# Reshaping a minibinder against dCTP deaminase

The target was dCTP deaminase from Hyphomicrobiales: MILTDRDILDAIAEGSVAIEPPPPAEFYAPNGVDLRLDTRLTLYRDPAEDEDPVIDPAGPGYSFREAITRMADDIEIGEAGFVLDPGRLVLGWTLERVDLRPGARLAARVEGKSSLARIGLIVHLTAPTIHAGSTGRIQLEIINLGPRPIRLRAGMKVCQLILEQTLGVPQRGYGGQFAGQRAAG

The starting minibinder was: GKNKTLMKIFKALAIYIRMVAAAGEERLFREGIDVLYMRAEHPFFSDYKEDLERIARLLRRYAETRDEKILEEILNIIEEMYKRAEKLAQ

This is the structural model for those sequences.
């Protein structure tokens, strides 16, 4: 069942979820809370002319960390913002850390904002479920499918956080397969 | 120009569709379908309106059936849109 704004605030007060920095009251909608864009982006480079352009993630010895270092750079969004051209994909993060207490009967999801989708800005492509025990900032895959360049600014509202009550406490906590893989602030 | 921008967008659209399909989540399918209809209604994409609407209908069917032939059809339509923009960009 989806939490209302009151349920989210109650869960924060009880310590079942922590959102830091706390979103202002006006970010709350009836069934979610807006989150903002952090200053950091990861930008993909074009392959060099003499470079094999193919990424083989199923290949032997593949490391995402090594691949991303080779094909992308991290930047900070400056005071003038970052202009995202049509057809470009970047990685970003939420400003807010979202921590779900282990043992909570909660999960969370990220949803895009329809106002941004209308101009062609899509801000989450894979949007995995955020499980109890999960901590940290939420990584975003940001793509411009619109005809115009879009200026990204640090601190802009970028997505919505939706919390849902789970039927029970998961037997396998978030310490399993993907613990600690979200970007840290 | 317009057609070079369309080439970039259609390449990105294919990536977007593949990622939505790989994630397999109902809410992402609904969002993707809405994105496609929004693009179809935008004057910039007027020459591709019917193509974008067809992709949206096929994506709904893929979400319901998970038939990989439907995903392949979607990607083929996008490839033809790219080729058309490429030809017009010359």
């Amino acid at each position: 069942m989806i939490l209302t704004d009151r349920d989210i605030l109650d869960a924060i007060a009880e310590g079942s979820v922590a959102i830091e920095p706390p979103p202002p009251a006006e970010f709350y909608a009836p069934n979610g809370v807006d989150l903002r864009l952090d200053t950091r982006l990861t930008l993909y480079r074009d392959p060099a002319e003499d470079e094999d352009p193919v990424i083989d993630p199923a290949g032997p010895g593949y490391s995402f960390r090594e691949a991303i270092t080779r094909m992308a750079d991290d930047i900070e969004i400056g005071e003038a913002g970052f202009v995202l051209d049509p057809g470009r994909l970047v990685l970003g993060w939420t400003l807010e850390r979202v921590d779900l207490r282990p043992g909570a009967r909660l999960a969370a999801r990220v949803e895009g904002k329809s106002s941004l989708a209308r101009i062609g800005l899509i801000v989450h492509l894979t949007a995995p479920t955020i499980h109890a025990g999960s901590t940290g900032r939420i990584q975003l895959e940001i793509i411009n499918l619109g005809p115009r360049p879009i200026r990204l600014r640090a601190g802009m509202k970028v997505c919505q956080l939706i919390l849902e009550q789970t039927l029970g406490v998961p037997q396998r906590g978030y310490g399993g397969q993907f613990a600690g893989q979200r970007a840290a602030g | 120009g317009k057609n070079k921008t369309l080439m970039k967008i259609f390449k990105a659209l294919a990536i977007y569709i593949r990622m939505v399909a790989a994630a397999g989540e109902e809410r992402l399918f609904r969002e993707g379908i809405d994105v496609l209809y929004m693009r179809a209604e935008h004057p910039f994409f007027s020459d591709y309106k019917e193509d974008l609407e067809r992709i949206a209908r096929l994506l709904r069917r893929y979400a319901e059936t998970r038939d990989e032939k439907i995903l392949e059809e979607i990607l083929n339509i996008i490839e033809e849109m790219y080729k058309r923009a490429e030809k017009l960009a010359q």

All structures here were computed, and every binding outcome is a prediction drawn from them rather than a measurement.

## The contacts around target Pro147

The first variant carried F44M, and its predicted binding deteriorated sharply from that of the starting design. Phe44, in a binder loop, had rested against target Pro147, whereas the methionine variant could not be placed on the target with any confidence. Aromatic rings often stack well on proline, and a flexible methionine may have been a poor substitute.

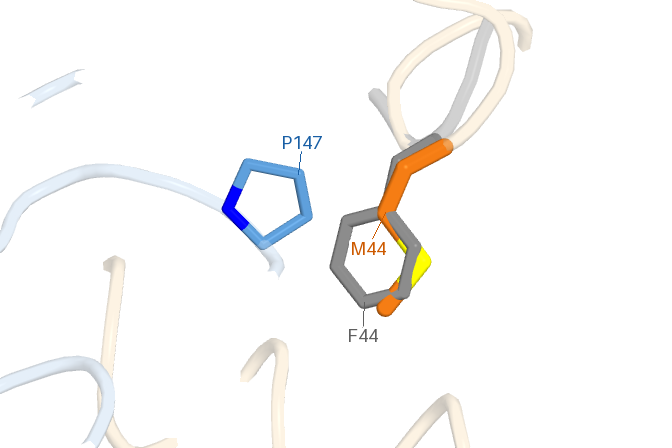
F44M beside target Pro147, with the old side chain in gray, the new one in orange and the target in blue. Here and below, any dashes link polar atoms that lie close in one sampled model; the text goes by what most predictions agree on, which may be fewer bonds.

The modeled complex suggested that R39Q, in the binder's second helix, tightened binding. Arg39 had hydrogen-bonded to the backbone of target Arg118, and the shorter, neutral glutamine bonded to the backbone of target Leu145 instead. Binder Glu31, Val35 and His42 gained packing against target Ile122, Leu145 and Pro147, respectively, while binder Ile9, Arg27 and Met38 lost contacts. The benefit may have come from this broader resettling. The variant became the current lead.

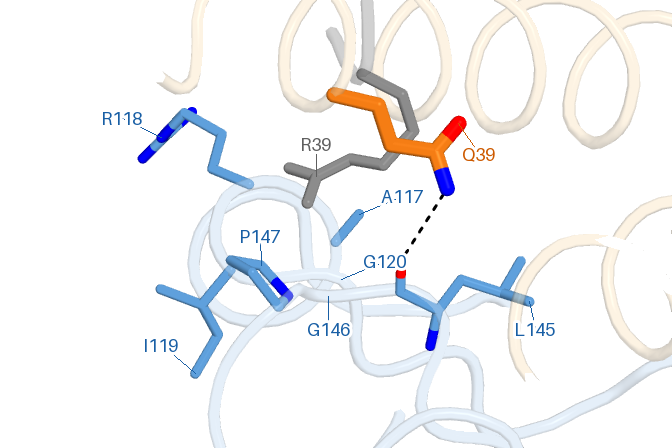
R39Q among target Ala117 to Gly120 and Leu145 to Pro147.

## Along the first helix

The K8E variant seemed, in the prediction, to bind about as strongly as the current lead, and it was not kept. Binder Lys8 only grazed target Pro86 and Gly87, and glutamate did the same while also brushing target Arg88. Elsewhere, binder Glu31 gained a hydrogen bond to target His124. Position 8 was probably too peripheral for a charge reversal to matter.

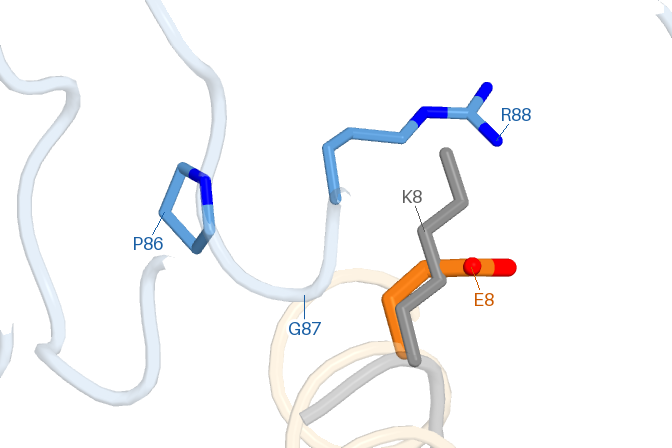
K8E near target Pro86, Gly87 and Arg88.

Together, I15L and M19L were expected to leave the strength of the complex essentially unchanged. Binder position 15 went from no lasting contact to a light touch on target Leu89. Leu19 kept methionine's packing against target Leu125 but lost Thr126. Binder Arg27 gained contact with target Arg109, and binder Glu31 a hydrogen bond to target His124. These small changes may have balanced out, and neither mutation was retained.

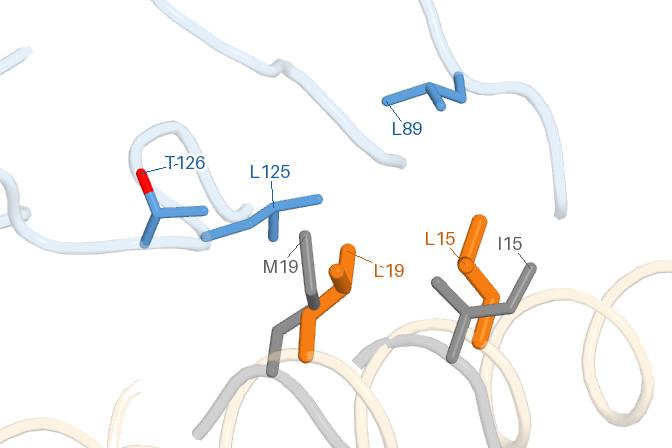
I15L and M19L with target Leu89, Leu125 and Thr126.

Predicted binding after V20L remained comparable to that of the current lead. Binder Val20 had only skimmed target Leu125, and the larger leucine made no consistent contact, so little seemed to be at stake. Valine stayed.

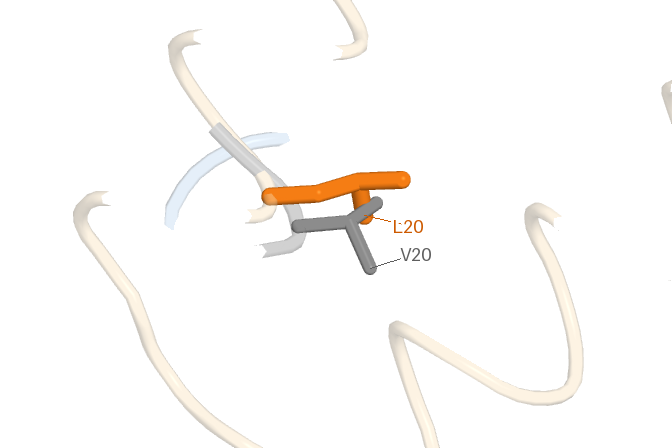
V20L, with no target residue close enough to be drawn.

## Facing target Glu111 and Thr126

Modeling suggested that R27H, in the binder's second helix, tightened binding relative to the current lead. Arg27 had packed against target Glu111 and formed a salt bridge with it, and histidine kept only the packing. Losing a salt bridge does not explain a gain, although a compact, mostly neutral ring might sit more comfortably near the target's positive Arg109. R27H joined R39Q in the current lead.

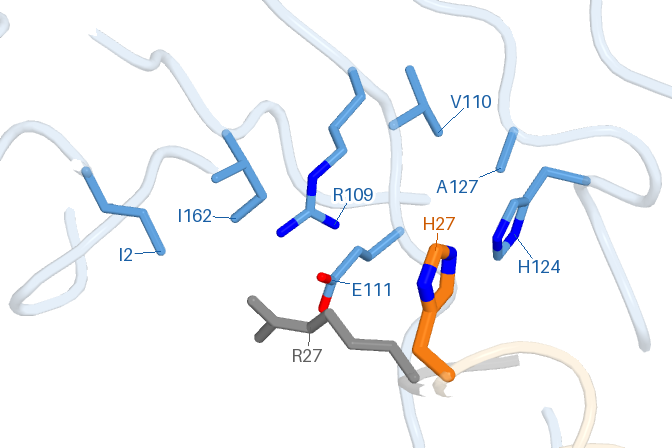
R27H with nearby target residues, including Arg109, Glu111 and His124.

The A23G variant was predicted to bind about as strongly as this new lead. Ala23, in the binder's first helix, had lightly touched target Leu125 and Thr126. Removing its methyl group ended those contacts, which apparently contributed little. The mutation was dropped.

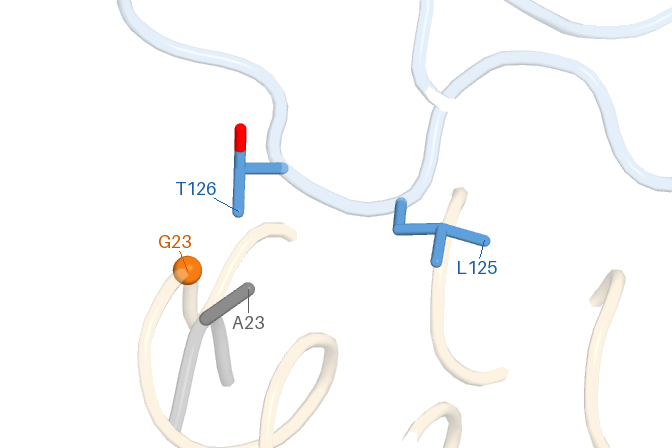
A23G beside target Leu125 and Thr126.

## Packing against target Ile122, Pro147 and Leu125

E31Q was expected to make no real difference to binding. Glu31, in the binder's second helix, lay against target Ala117 and Ile122, while glutamine kept only the Ile122 contact. The two side chains have similar shapes, so the negative charge appeared dispensable in this pose. The current lead kept glutamate.

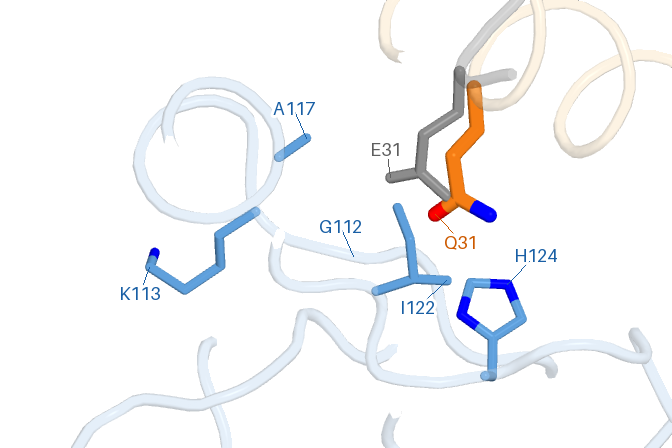
E31Q near target Ala117, Ile122 and His124.

After F44L, computed binding stayed comparable, and the mutation was not adopted. Leucine sat against target Pro147 just as the binder's phenylalanine had. In this version of the complex, a branched hydrophobic side chain seemed able to stand in for the ring.

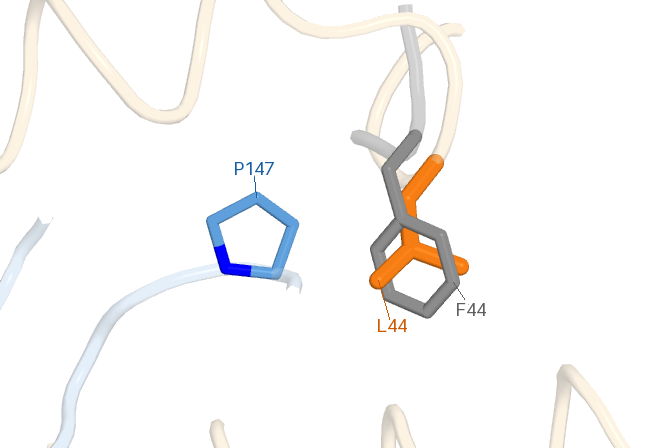
F44L against target Pro147.

The modeled complex indicated that M19I loosened binding compared with the current lead. Both side chains reached target Leu125 from the first helix, and binder Met38 even gained packing against target Arg118, so the contacts did not explain the loss. Leucine had been tolerated here alongside I15L, which hinted that isoleucine's branching close to the backbone was the difficulty. Methionine stayed.

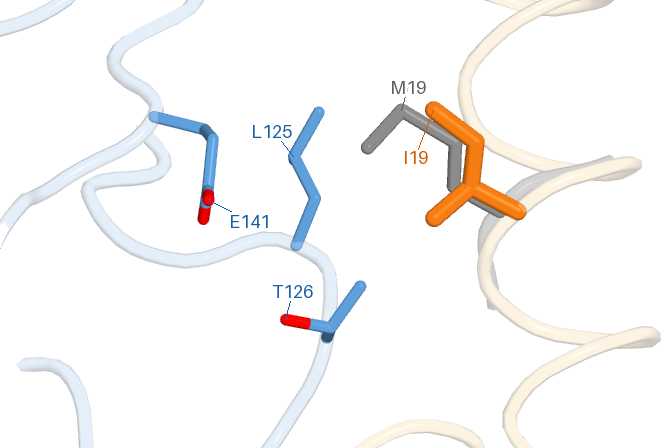
M19I with target Leu125, Thr126 and Glu141.

The E31I variant appeared in the model to bind less strongly than the current lead and was discarded. Where binder Glu31 had packed against target Ala117 and Ile122, isoleucine made only glancing contact with Ile122. Since glutamine had been tolerated, the position probably needed reach or a polar tip more than charge.

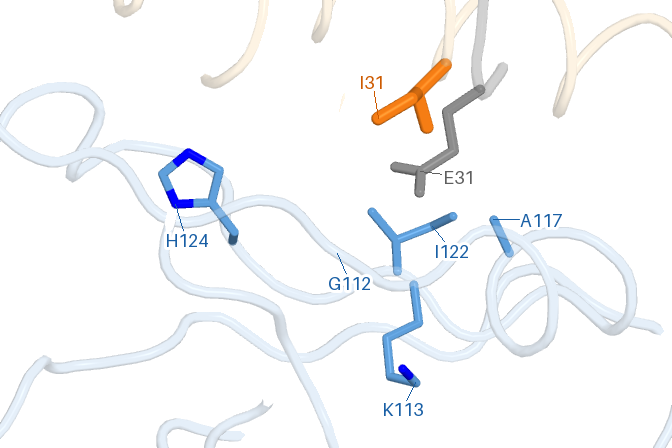
E31I near target Ala117, Ile122 and His124.

## The second helix and the loop beyond it

L28H and Q39R, made together, were expected to strengthen the complex. Binder Leu28 had lain against target Thr126 and Ala127, whereas histidine packed against target His124 and hydrogen-bonded to the backbone of Leu125, a bond that a leucine side chain cannot make. The restored binder Arg39 exchanged glutamine's bond to target Leu145 for bonds to the backbone of Ala117 and Arg118, while still leaning on Leu145.

The binder also shifted. Its Tyr16 and Met19 left target Leu125 and gained target Ile143 and Leu89, respectively. Binder Ile9 regained target Leu145, and binder Ala12 lost target Ile143. The new hydrogen bonds may have anchored this pose, but neither mutation could be credited alone. Both entered the current lead, alongside His27.

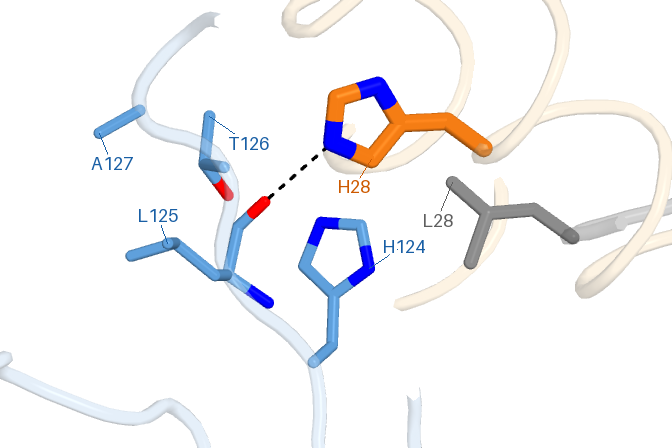
L28H beside target His124, Leu125, Thr126 and Ala127.

F44L was then tried on this lead, and predicted binding deteriorated steeply. Leucine still met target Pro147, but binder Met19 lost its contact with target Leu89. These contacts did not readily explain so large a drop from a previously tolerated mutation. The shifted pose may have depended more on the aromatic ring, which was kept.

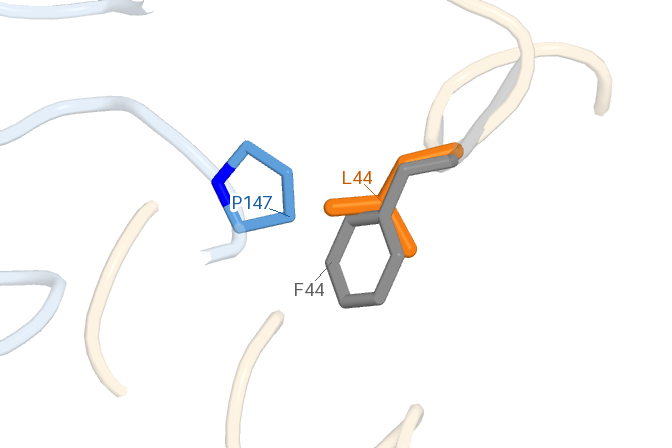
F44L next to target Pro147.

The model suggested that V35L with R39W greatly loosened binding, and the pair was rejected. Binder Leu35 kept valine's contact with target Ile122 and added Leu145. Trp39 spread across target Ile119, Gly120 and Leu145 to Pro147 and bonded to the Leu145 backbone, but arginine's bonds to Ala117 and Arg118 were gone. So were binder Glu25's hydrogen bond to target Thr129 and some packing by binder Ile9 and Met38. The added bulk may have disturbed the fit, though the two mutations' effects could not be separated.

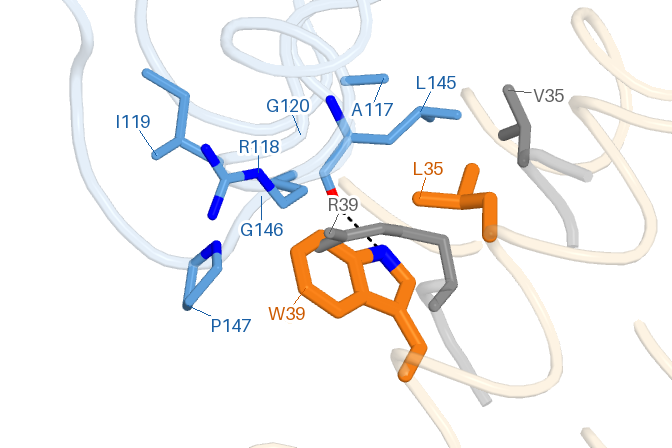
V35L and R39W among target Ala117 to Gly120 and Leu145 to Pro147.

## Side chains near target Thr126 and Leu145

The A23S variant was computed to bind about as strongly as the current lead. Binder Ala23 now packed against target Thr126, which the more polar serine only brushed. Binder Met19 lost target Leu89, and binder Glu25 lost a hydrogen bond to target Thr129, suggesting that neither contact was essential. Alanine was retained.

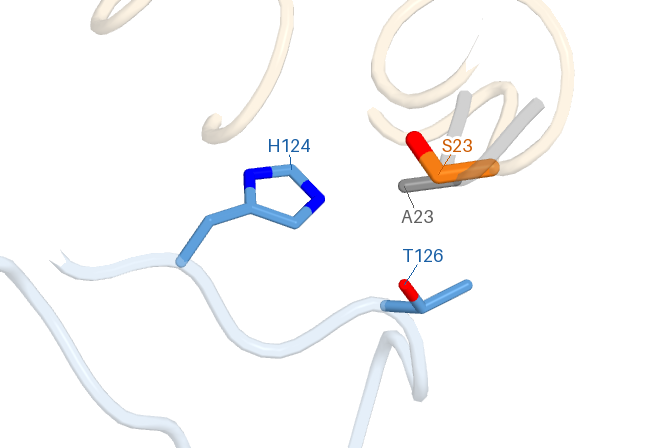
A23S near target His124 and Thr126.

L13V, in the binder's first helix, was expected to leave binding much as it was. The smaller valine still reached target Leu145, which probably sufficed, although binder Met19 again slipped off target Leu89. The current lead was unchanged.

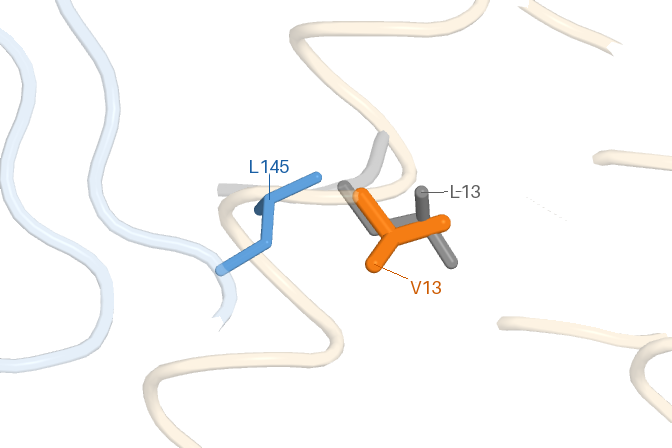
L13V against target Leu145.

Predicted binding after R30K and R39Y deteriorated severely, and neither was kept. Binder Arg30 had formed a salt bridge with target Glu111 while sitting near the like-charged Arg109, and lysine held no stable contact. Binder Tyr39 packed against target Gly120 and Leu145 and bonded to the Leu145 backbone, giving up arginine's bonds to Ala117 and Arg118. Either loss could have been responsible.

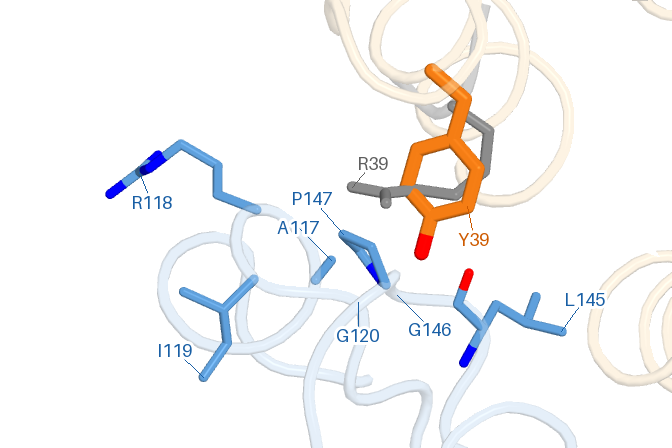
R39Y among target Ala117 to Gly120 and Leu145 to Pro147.

## What this target wants from a binder

The best design overall was: GKNKTLMKIFKALAIYIRMVAAAGEEHHFREGIDVLYMRAEHPFFSDYKEDLERIARLLRRYAETRDEKILEEILNIIEEMYKRAEKLAQ

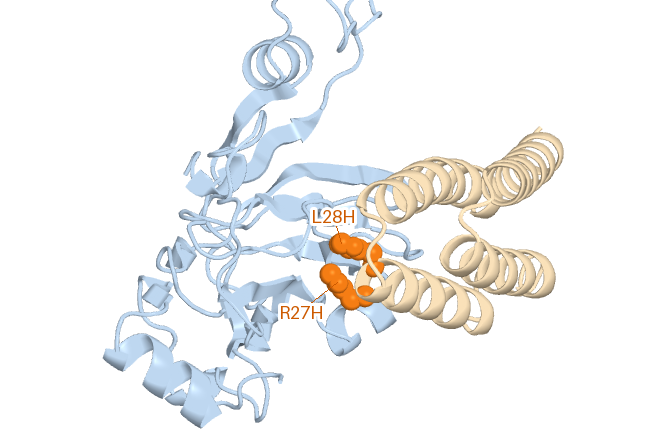
The final complex, with the target in pale blue, the binder in pale orange and the side chains that differ from the start as orange spheres.

This design had a confidently modeled interface and was predicted to bind far better than the starting one. Because position 39 returned to arginine, its only net mutations were R27H and L28H.

The predictions favored histidine at both positions, with His27 against target Arg109 and His28 packing against target His124 while bonding to the Leu125 backbone. At binder position 39 they favored a flexible hydrogen-bond donor that reached the target backbone: glutamine in the starting context, and arginine in the shifted pose. Position 31 suited a long polar side chain, at least in the earlier pose.

Hydrophobic packing surrounded these polar contacts. Binder Tyr16 and Met19 covered the target strands around His124 and Ile143, Val35 met target Ile122, Ile9 and Leu13 met target Leu145, and Phe44 met target Pro147. The mutations tried at binder positions 8, 13, 15, 20 and 23 made little predicted difference.

The predictions argued against isoleucine at 19 or 31 and against replacing Phe44, where leucine was tolerated only before the pose shifted. They also disfavored both variants with a large aromatic residue at 39, although each carried a second mutation.